The starting design is a 121-residue nanobody directed at the dimerisation/phosphoacceptor domain-containing signal transduction histidine kinase of Tautonia.

Target: MTGPNHVREMVHDLRNRLTAIASAAIAIRKSNFDPELSEEMVEIIRNTIDRATETLNGLSQEYPGEER

Starting design: EVQLVESGGGLVQPGGSLRLSCAASGRTSGIALLGWFRQAPGKGRELVASIRAGNGSTYYPDSVEGRFTISRDNAKRMVYLQMNSLRAEDTAVYYCAALGKDSSGNYDMYWGQGTQVTVSS

Backbone model:
Amino acid sequence: MTGPNHVREMVHDLRNRLTAIASAAIAIRKSNFDPELSEEMVEIIRNTIDRATETLNGLSQEYPGEER
Amino acid sequence: EVQLVESGGGLVQPGGSLRLSCAASGRTSGIALLGWFRQAPGKGRELVASIRAGNGSTYYPDSVEGRFTISRDNAKRMVYLQMNSLRAEDTAVYYCAALGKDSSGNYDMYWGQGTQVTVSS
């Protein structure tokens, strides 16, 4: 799947990942850094960053340039 | 994967109350957080309530604290948002959301299609 719809989907995916990260971070802060919740939310943040990185790496491969 | 369907939106006067419902179906194992977001025209999505699946703890931003209450009924696979003392600035599309693992063990956000809430005289 290549073209404008594909880029729109990737941008949508990245925004979704950022929303997930923000939601997890808010939960940590609002829980006053409860240890059990904080550990769970940090795992979610790390995993979500990894998925976002995969999306960005895929974009670099499809639109090769000096910043690949 | 979990599927989410919102209902309960509508037109309400300032100071009024409204209760939103979210039916969850499909795969619900691995959910860490359930919540409600809203999006007013020209703005991004804003979290307004969340509930931790593990222990039922709830979290709210200051803008809705004391006015909105999230709750769930696990037996019915329902999530609710009780909205009281509604204001014009609460006008938005409200989305039910789940943050949880997919079948590969990776975390993702799942969204309903949204329900419109309009607070107007």

Numbering runs sequentially along each chain, without an antibody scheme. All structures and outcomes here are computed, not measured.

The nanobody lies against a largely helical surface. Its CDR3 reaches target Asn16, Ala20, Ile44, Asn47 and Arg51, CDR2 covers Lys30, Ser31, Leu37 and Glu40, and CDR1 touches Met41. Framework residues meet target Asn16, Thr19, Ile26 and Lys30. This design is the first baseline.

## Design 1: Y107S

Binder Tyr107, in CDR3, rests against target Ile44 and Asn47, with a backbone hydrogen bond to Asn47. Predicted binding is impaired with Y107S. Serine keeps these partners and adds Arg17 and Thr48, but binder Asn106 and Asp108 lose hydrogen bonds. Such a small side chain probably cannot replace the ring's surface.

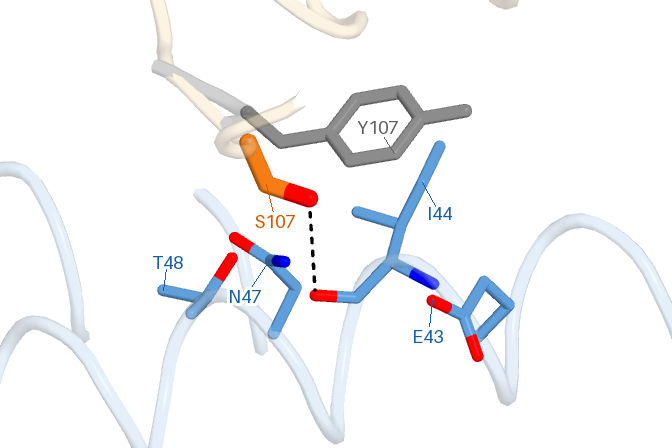
Y107S beside target Ile44, Asn47 and Thr48, with the old side chain gray, the new one orange and target residues blue. Only one of the repeated predictions is pictured each time, with dashes for its possible hydrogen bonds; the description keeps to bonds found in a majority of the models.

## Design 2: L33E/L99H/N106S/D108N

Binder Leu33 touches target Met41, Leu99 touches Ile44, Asn106 meets Asn47 and Arg51, and Asp108 hydrogen-bonds to Asn16. Together, the substitutions are likely very detrimental to binding, and the complex cannot be placed reliably. Replacing two leucines with polar residues at greasy contacts may be costly, but no single substitution can be blamed.

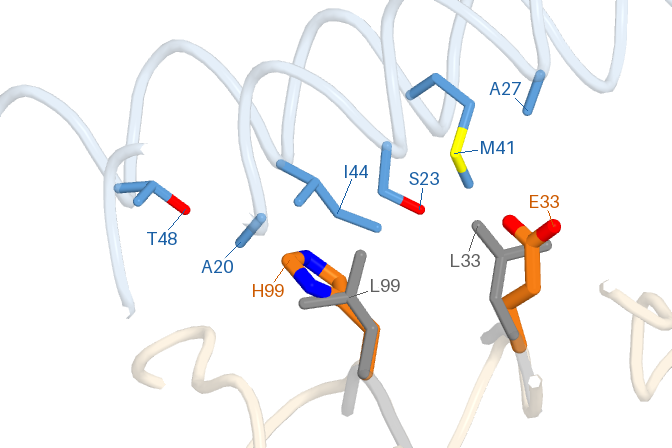
L99H and L33E among target Ala20, Ala27, Met41 and Ile44.

## Design 3: N106F

Binder Asn106, in CDR3, hydrogen-bonds to target Asn47 and lies against Arg51. With N106F, the binder is predicted to hold the target more firmly. Phenylalanine gives up the hydrogen bond but stays against Arg51, while binder Gly105 gains a backbone bond to Asn47 and Met109 reaches Thr19. An aromatic face plausibly suits arginine's flat, charged tip. This becomes the baseline.

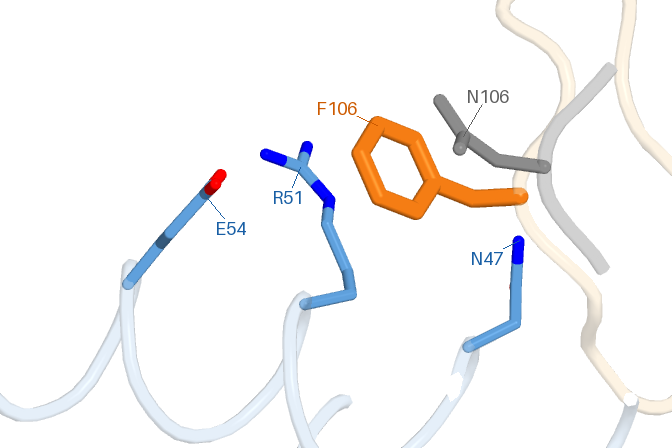
N106F near target Asn47, Arg51 and Glu54.

## Design 4: L99V

In the baseline, CDR3 Leu99 contacts target Ala20 and Ile44. The computed effect of L99V is strongly unfavorable, and no dependable binding arrangement emerges. Valine is also hydrophobic but one carbon smaller, so it may fail to fill the space between these target residues.

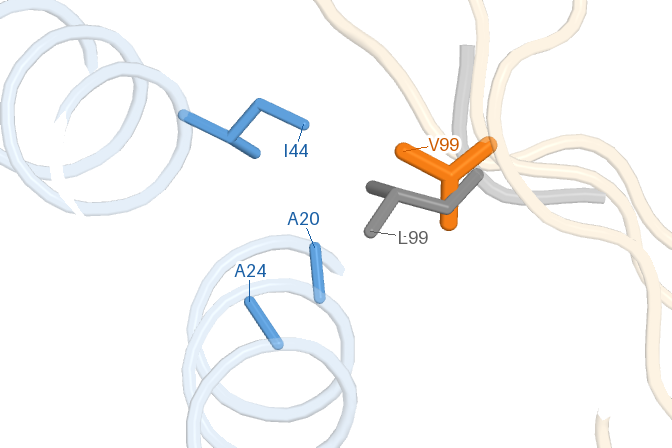
L99V laid onto the earlier design's pose, near target Ala20, Ala24 and Ile44.

## Design 5: F106K

Binder Phe106 leans on target Arg51. With F106K, predicted engagement fades sharply, leaving the nanobody's placement uncertain. Lysine would bring a positive charge next to the arginine, making repulsion a reasonable explanation.

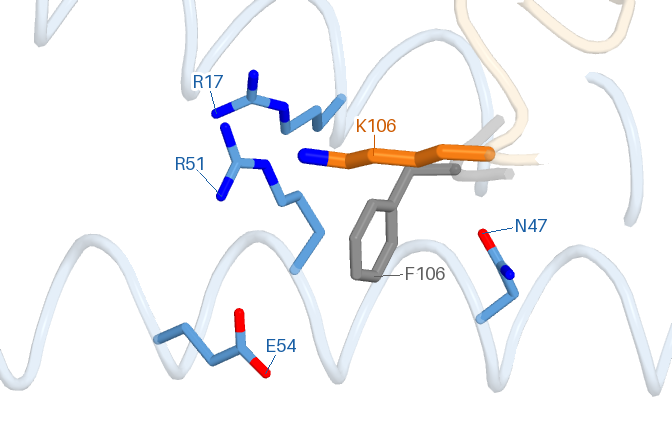
F106K laid onto the earlier design's pose, near target Arg17, Asn47 and Arg51.

## Design 6: M109Y

Binder Met109, in CDR3, covers target Thr19 and Ala20 and bonds to Asn16 through its backbone. Against the baseline, M109Y computes as essentially flat for binding. Tyrosine preserves these contacts and adds a hydrogen bond to Ser23. Either large side chain seems to cover the patch adequately, and Met109 stays.

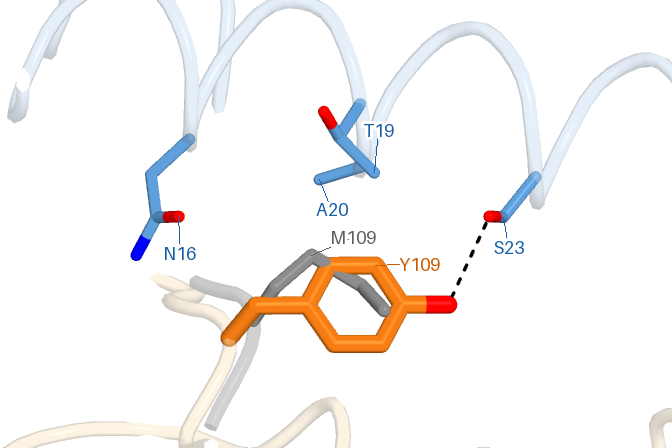
M109Y beside target Asn16, Thr19, Ala20 and Ser23.

## Design 7: M109N

The same methionine over target Thr19 and Ala20 now becomes asparagine. Predicted binding is severely impaired, with no trustworthy model of the complex. A short polar amide probably lacks the nonpolar surface that methionine and tyrosine both supply.

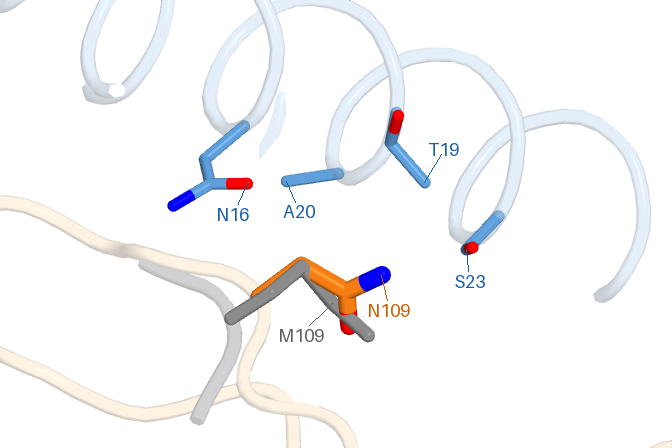
M109N with target Asn16, Thr19, Ala20 and Ser23.

## Design 8: Y59F

Binder Tyr59, in CDR2, sits against target Ala27, Lys30, Ser31 and Leu37. Y59F is likely beneficial for binding. Phenylalanine touches the same residues, so the contacts alone do not explain the gain. The tyrosine hydroxyl has no evident bonding partner on the target, and removing it may avoid the cost of burying a polar group. The baseline now carries Y59F/N106F.

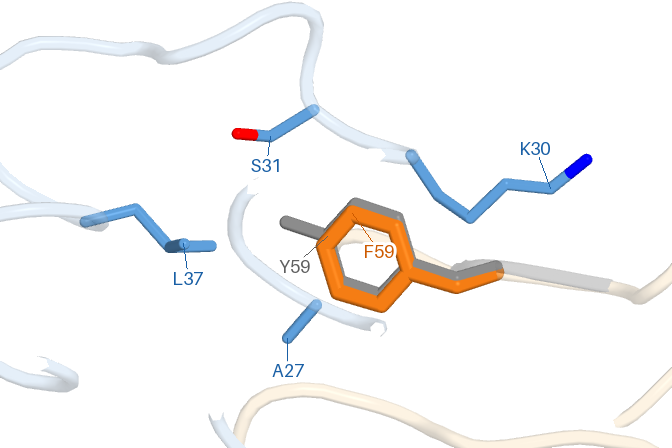
Y59F among target Ala27, Lys30, Ser31 and Leu37.

## Design 9: G105L

Binder Gly105, in CDR3, makes a backbone hydrogen bond to target Asn47. With G105L, the modelled grip is far weaker. Leucine finds no consistent partner, binder Tyr107 loses its backbone bond to Asn47, and Phe59 leaves Ala27. The loop may need a backbone shape that glycine adopts more easily.

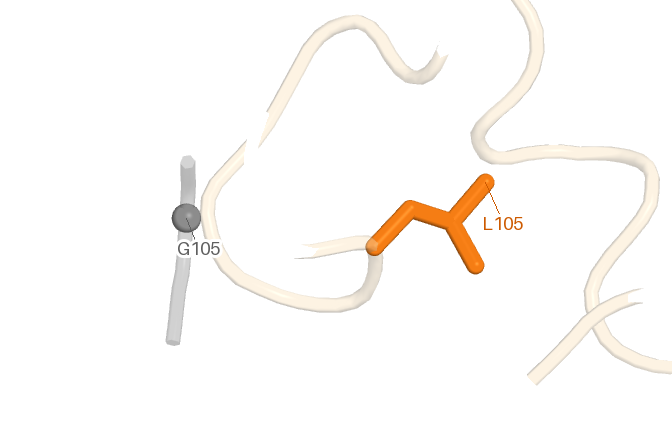
G105L with the old binder laid onto the new pose and no target residue close enough to draw.

## Design 10: F106Y

Binder Phe106, against target Arg51, receives a hydroxyl. The computed effect on binding is about null. Tyrosine retains Arg51, touches Asn47 and hydrogen-bonds to Glu54. An exposed bond like this may be worth little because water competes for both partners. Phe106 stays.

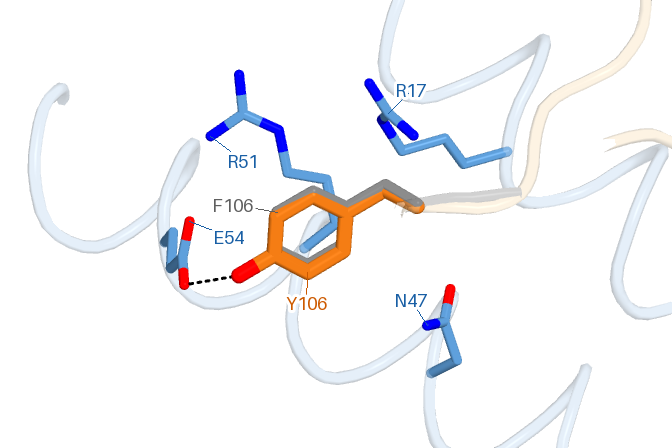
F106Y near target Asn47, Arg51 and Glu54.

## Design 11: R52Y/L99I/F106N/Y107W

Binder Arg52, in CDR2, touches target Leu37 and forms a salt bridge with Glu40. Leu99 meets Ala20 and Ile44, Phe106 meets Arg51, and Tyr107 meets Ile44 and Asn47. With all four substituted, predicted engagement intensifies.

Tyr52 keeps Leu37, adds Met41 and hydrogen-bonds to Glu40. Ile99 retains leucine's partners, Asn106 restores its bond to Asn47, and Trp107 extends to Glu40. Binder Ala32 also reaches Glu40, while Gly105 loses its bond to Asn47 and Asp108 its links to Asn16 and Arg17. Broader aromatic coverage may outweigh those losses, although individual contributions cannot be separated. This is the new baseline, with Phe59 retained and position 106 back to asparagine.

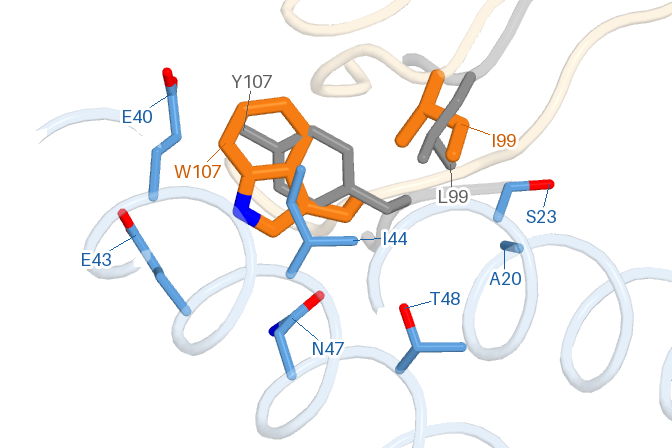
Y107W and L99I near target Ala20, Glu40, Ile44 and Asn47.

## Design 12: Y52Q

Binder Tyr52 spans target Leu37 and Met41 and hydrogen-bonds to Glu40. Y52Q computes as strongly negative for binding, with no reliable placement. Glutamine can donate a hydrogen bond, but it probably lacks the reach and surface that tyrosine and arginine offer here.

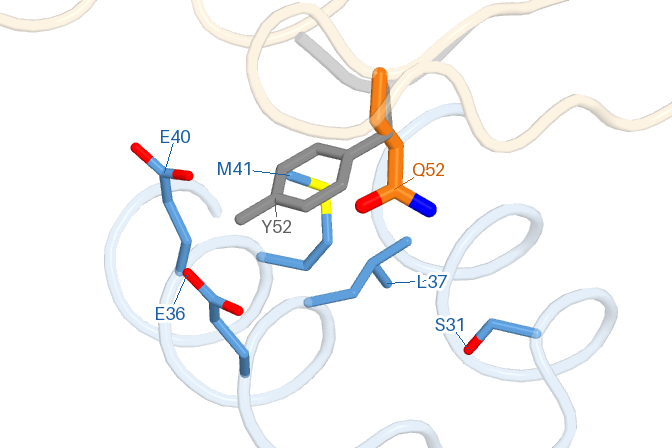
Y52Q laid onto the earlier design's pose, near target Leu37, Glu40 and Met41.

## Design 13: W107K

Binder Trp107 covers target Glu40, Ile44 and Asn47. Predicted binding is greatly impaired with W107K. Despite the nearby glutamate, lysine makes no persistent target contact, and binder Asn106 and Met109 lose hydrogen bonds. Together with the serine result, this suggests that a broad ring anchors the loop.

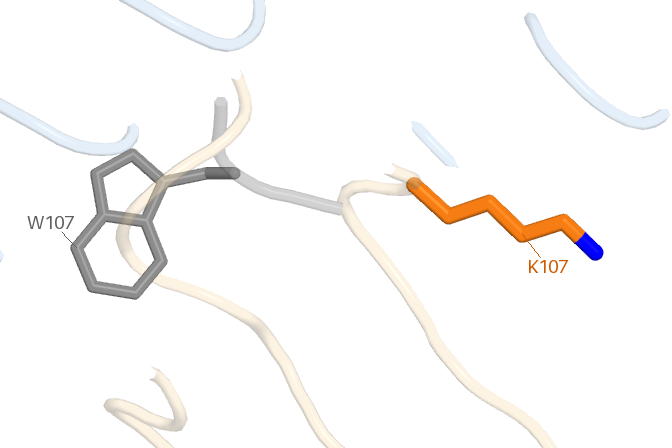
W107K with the old binder laid onto the new pose and no target residue close enough to draw.

## Design 14: S57H

Binder Ser57, in CDR2, has no regular contact with the target. S57H is likely neutral for binding. Histidine only grazes target Ser31, apparently too peripheral a contact to matter. Ser57 stays.

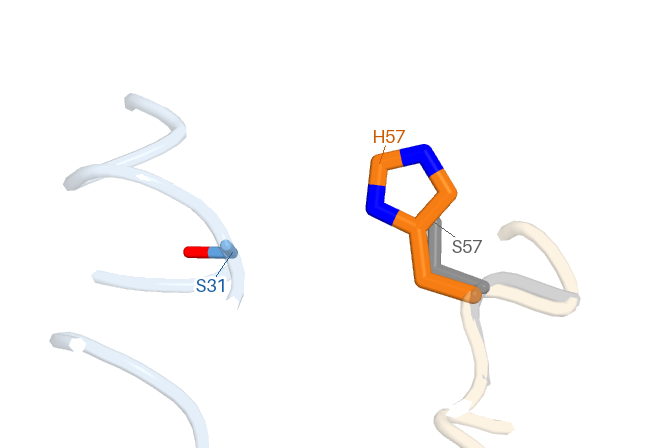
S57H beside target Ser31.

## Design 15: N106D

Binder Asn106 hydrogen-bonds to target Asn47 and rests against Arg51. With N106D, the binder is expected to hold the target about as firmly. Aspartate keeps both contacts and forms a salt bridge with Arg51, whose benefit may be offset by the cost of shedding water from the charges. Asn106 stays.

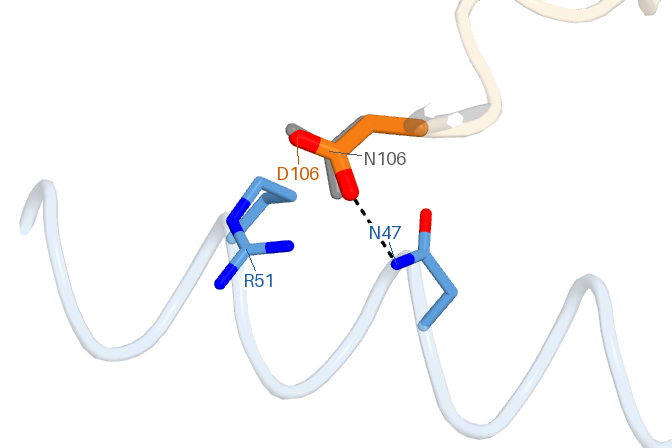
N106D beside target Asn47 and Arg51.

## Design 16: L33Y

In the current baseline, CDR1 Leu33 fits against target Ser23 and Ala27. The computed effect of L33Y is unfavorable. Tyrosine keeps Ser23 but loses Ala27, suggesting that its longer, rigid ring fits this spot less well. Leu33 stays.

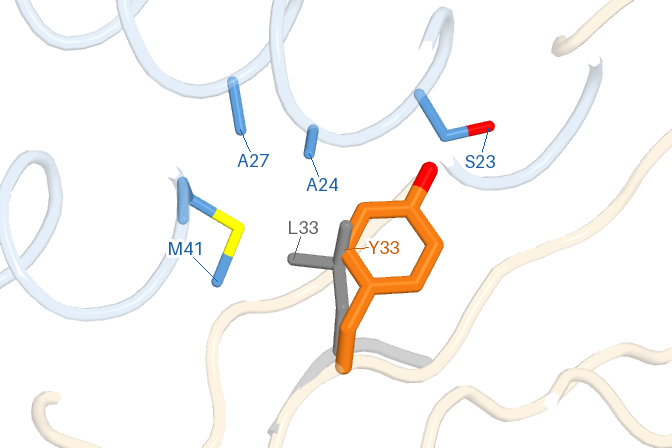
L33Y near target Ser23, Ala27 and Met41.

## The final design

Design 11 is the best overall, carrying R52Y/Y59F/L99I/Y107W relative to the start. Its interface is confidently modelled, and its predicted binding is far better than the starting design's.

Final design: EVQLVESGGGLVQPGGSLRLSCAASGRTSGIALLGWFRQAPGKGRELVASIYAGNGSTFYPDSVEGRFTISRDNAKRMVYLQMNSLRAEDTAVYYCAAIGKDSSGNWDMYWGQGTQVTVSS

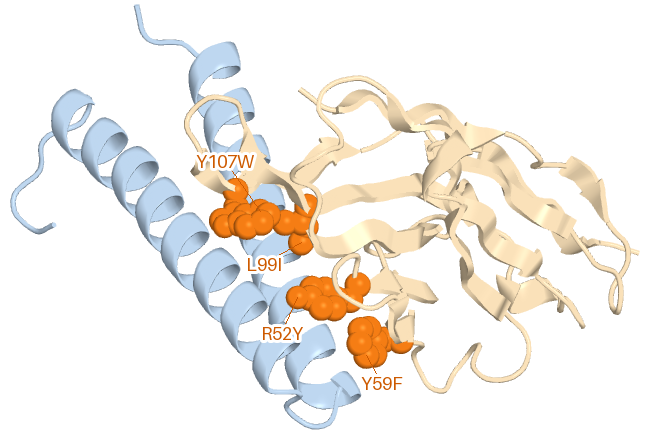
The whole final complex, with the target pale blue, the binder pale orange and side chains that differ from the start as orange spheres.

## What this target wants from a binder

The predictions favor broad nonpolar and aromatic coverage of the target's helices. Binder position 107 suits tryptophan or tyrosine over target Ile44 and Asn47. Position 52 needs a long side chain reaching Leu37 and Glu40, with tyrosine in the best design. Position 59 prefers phenylalanine to tyrosine against Ala27, Lys30, Ser31 and Leu37.

Size matters at the other nonpolar contacts. Leucine or isoleucine fits binder position 99 between target Ala20 and Ile44, methionine or tyrosine fits 109 over Thr19 and Ala20, and leucine fits 33. Framework Phe37, Leu47, Tyr60 and Trp111 also contact the target, but their importance is untested.

Binder position 106, beside target Arg51, is more permissive. Phenylalanine outperforms asparagine as a single substitution, yet the best design has asparagine, and tyrosine and aspartate each match their baselines.

The predictions argue against lysine at binder positions 106 or 107, serine at 107, valine at 99, small amides at 52 or 109, tyrosine at 33 and leucine in place of Gly105. Added hydrogen bonds or salt bridges at 106 and 109 bring no clear computed gain, so preserving close nonpolar fit and the shape of CDR3 appears to be the better priority.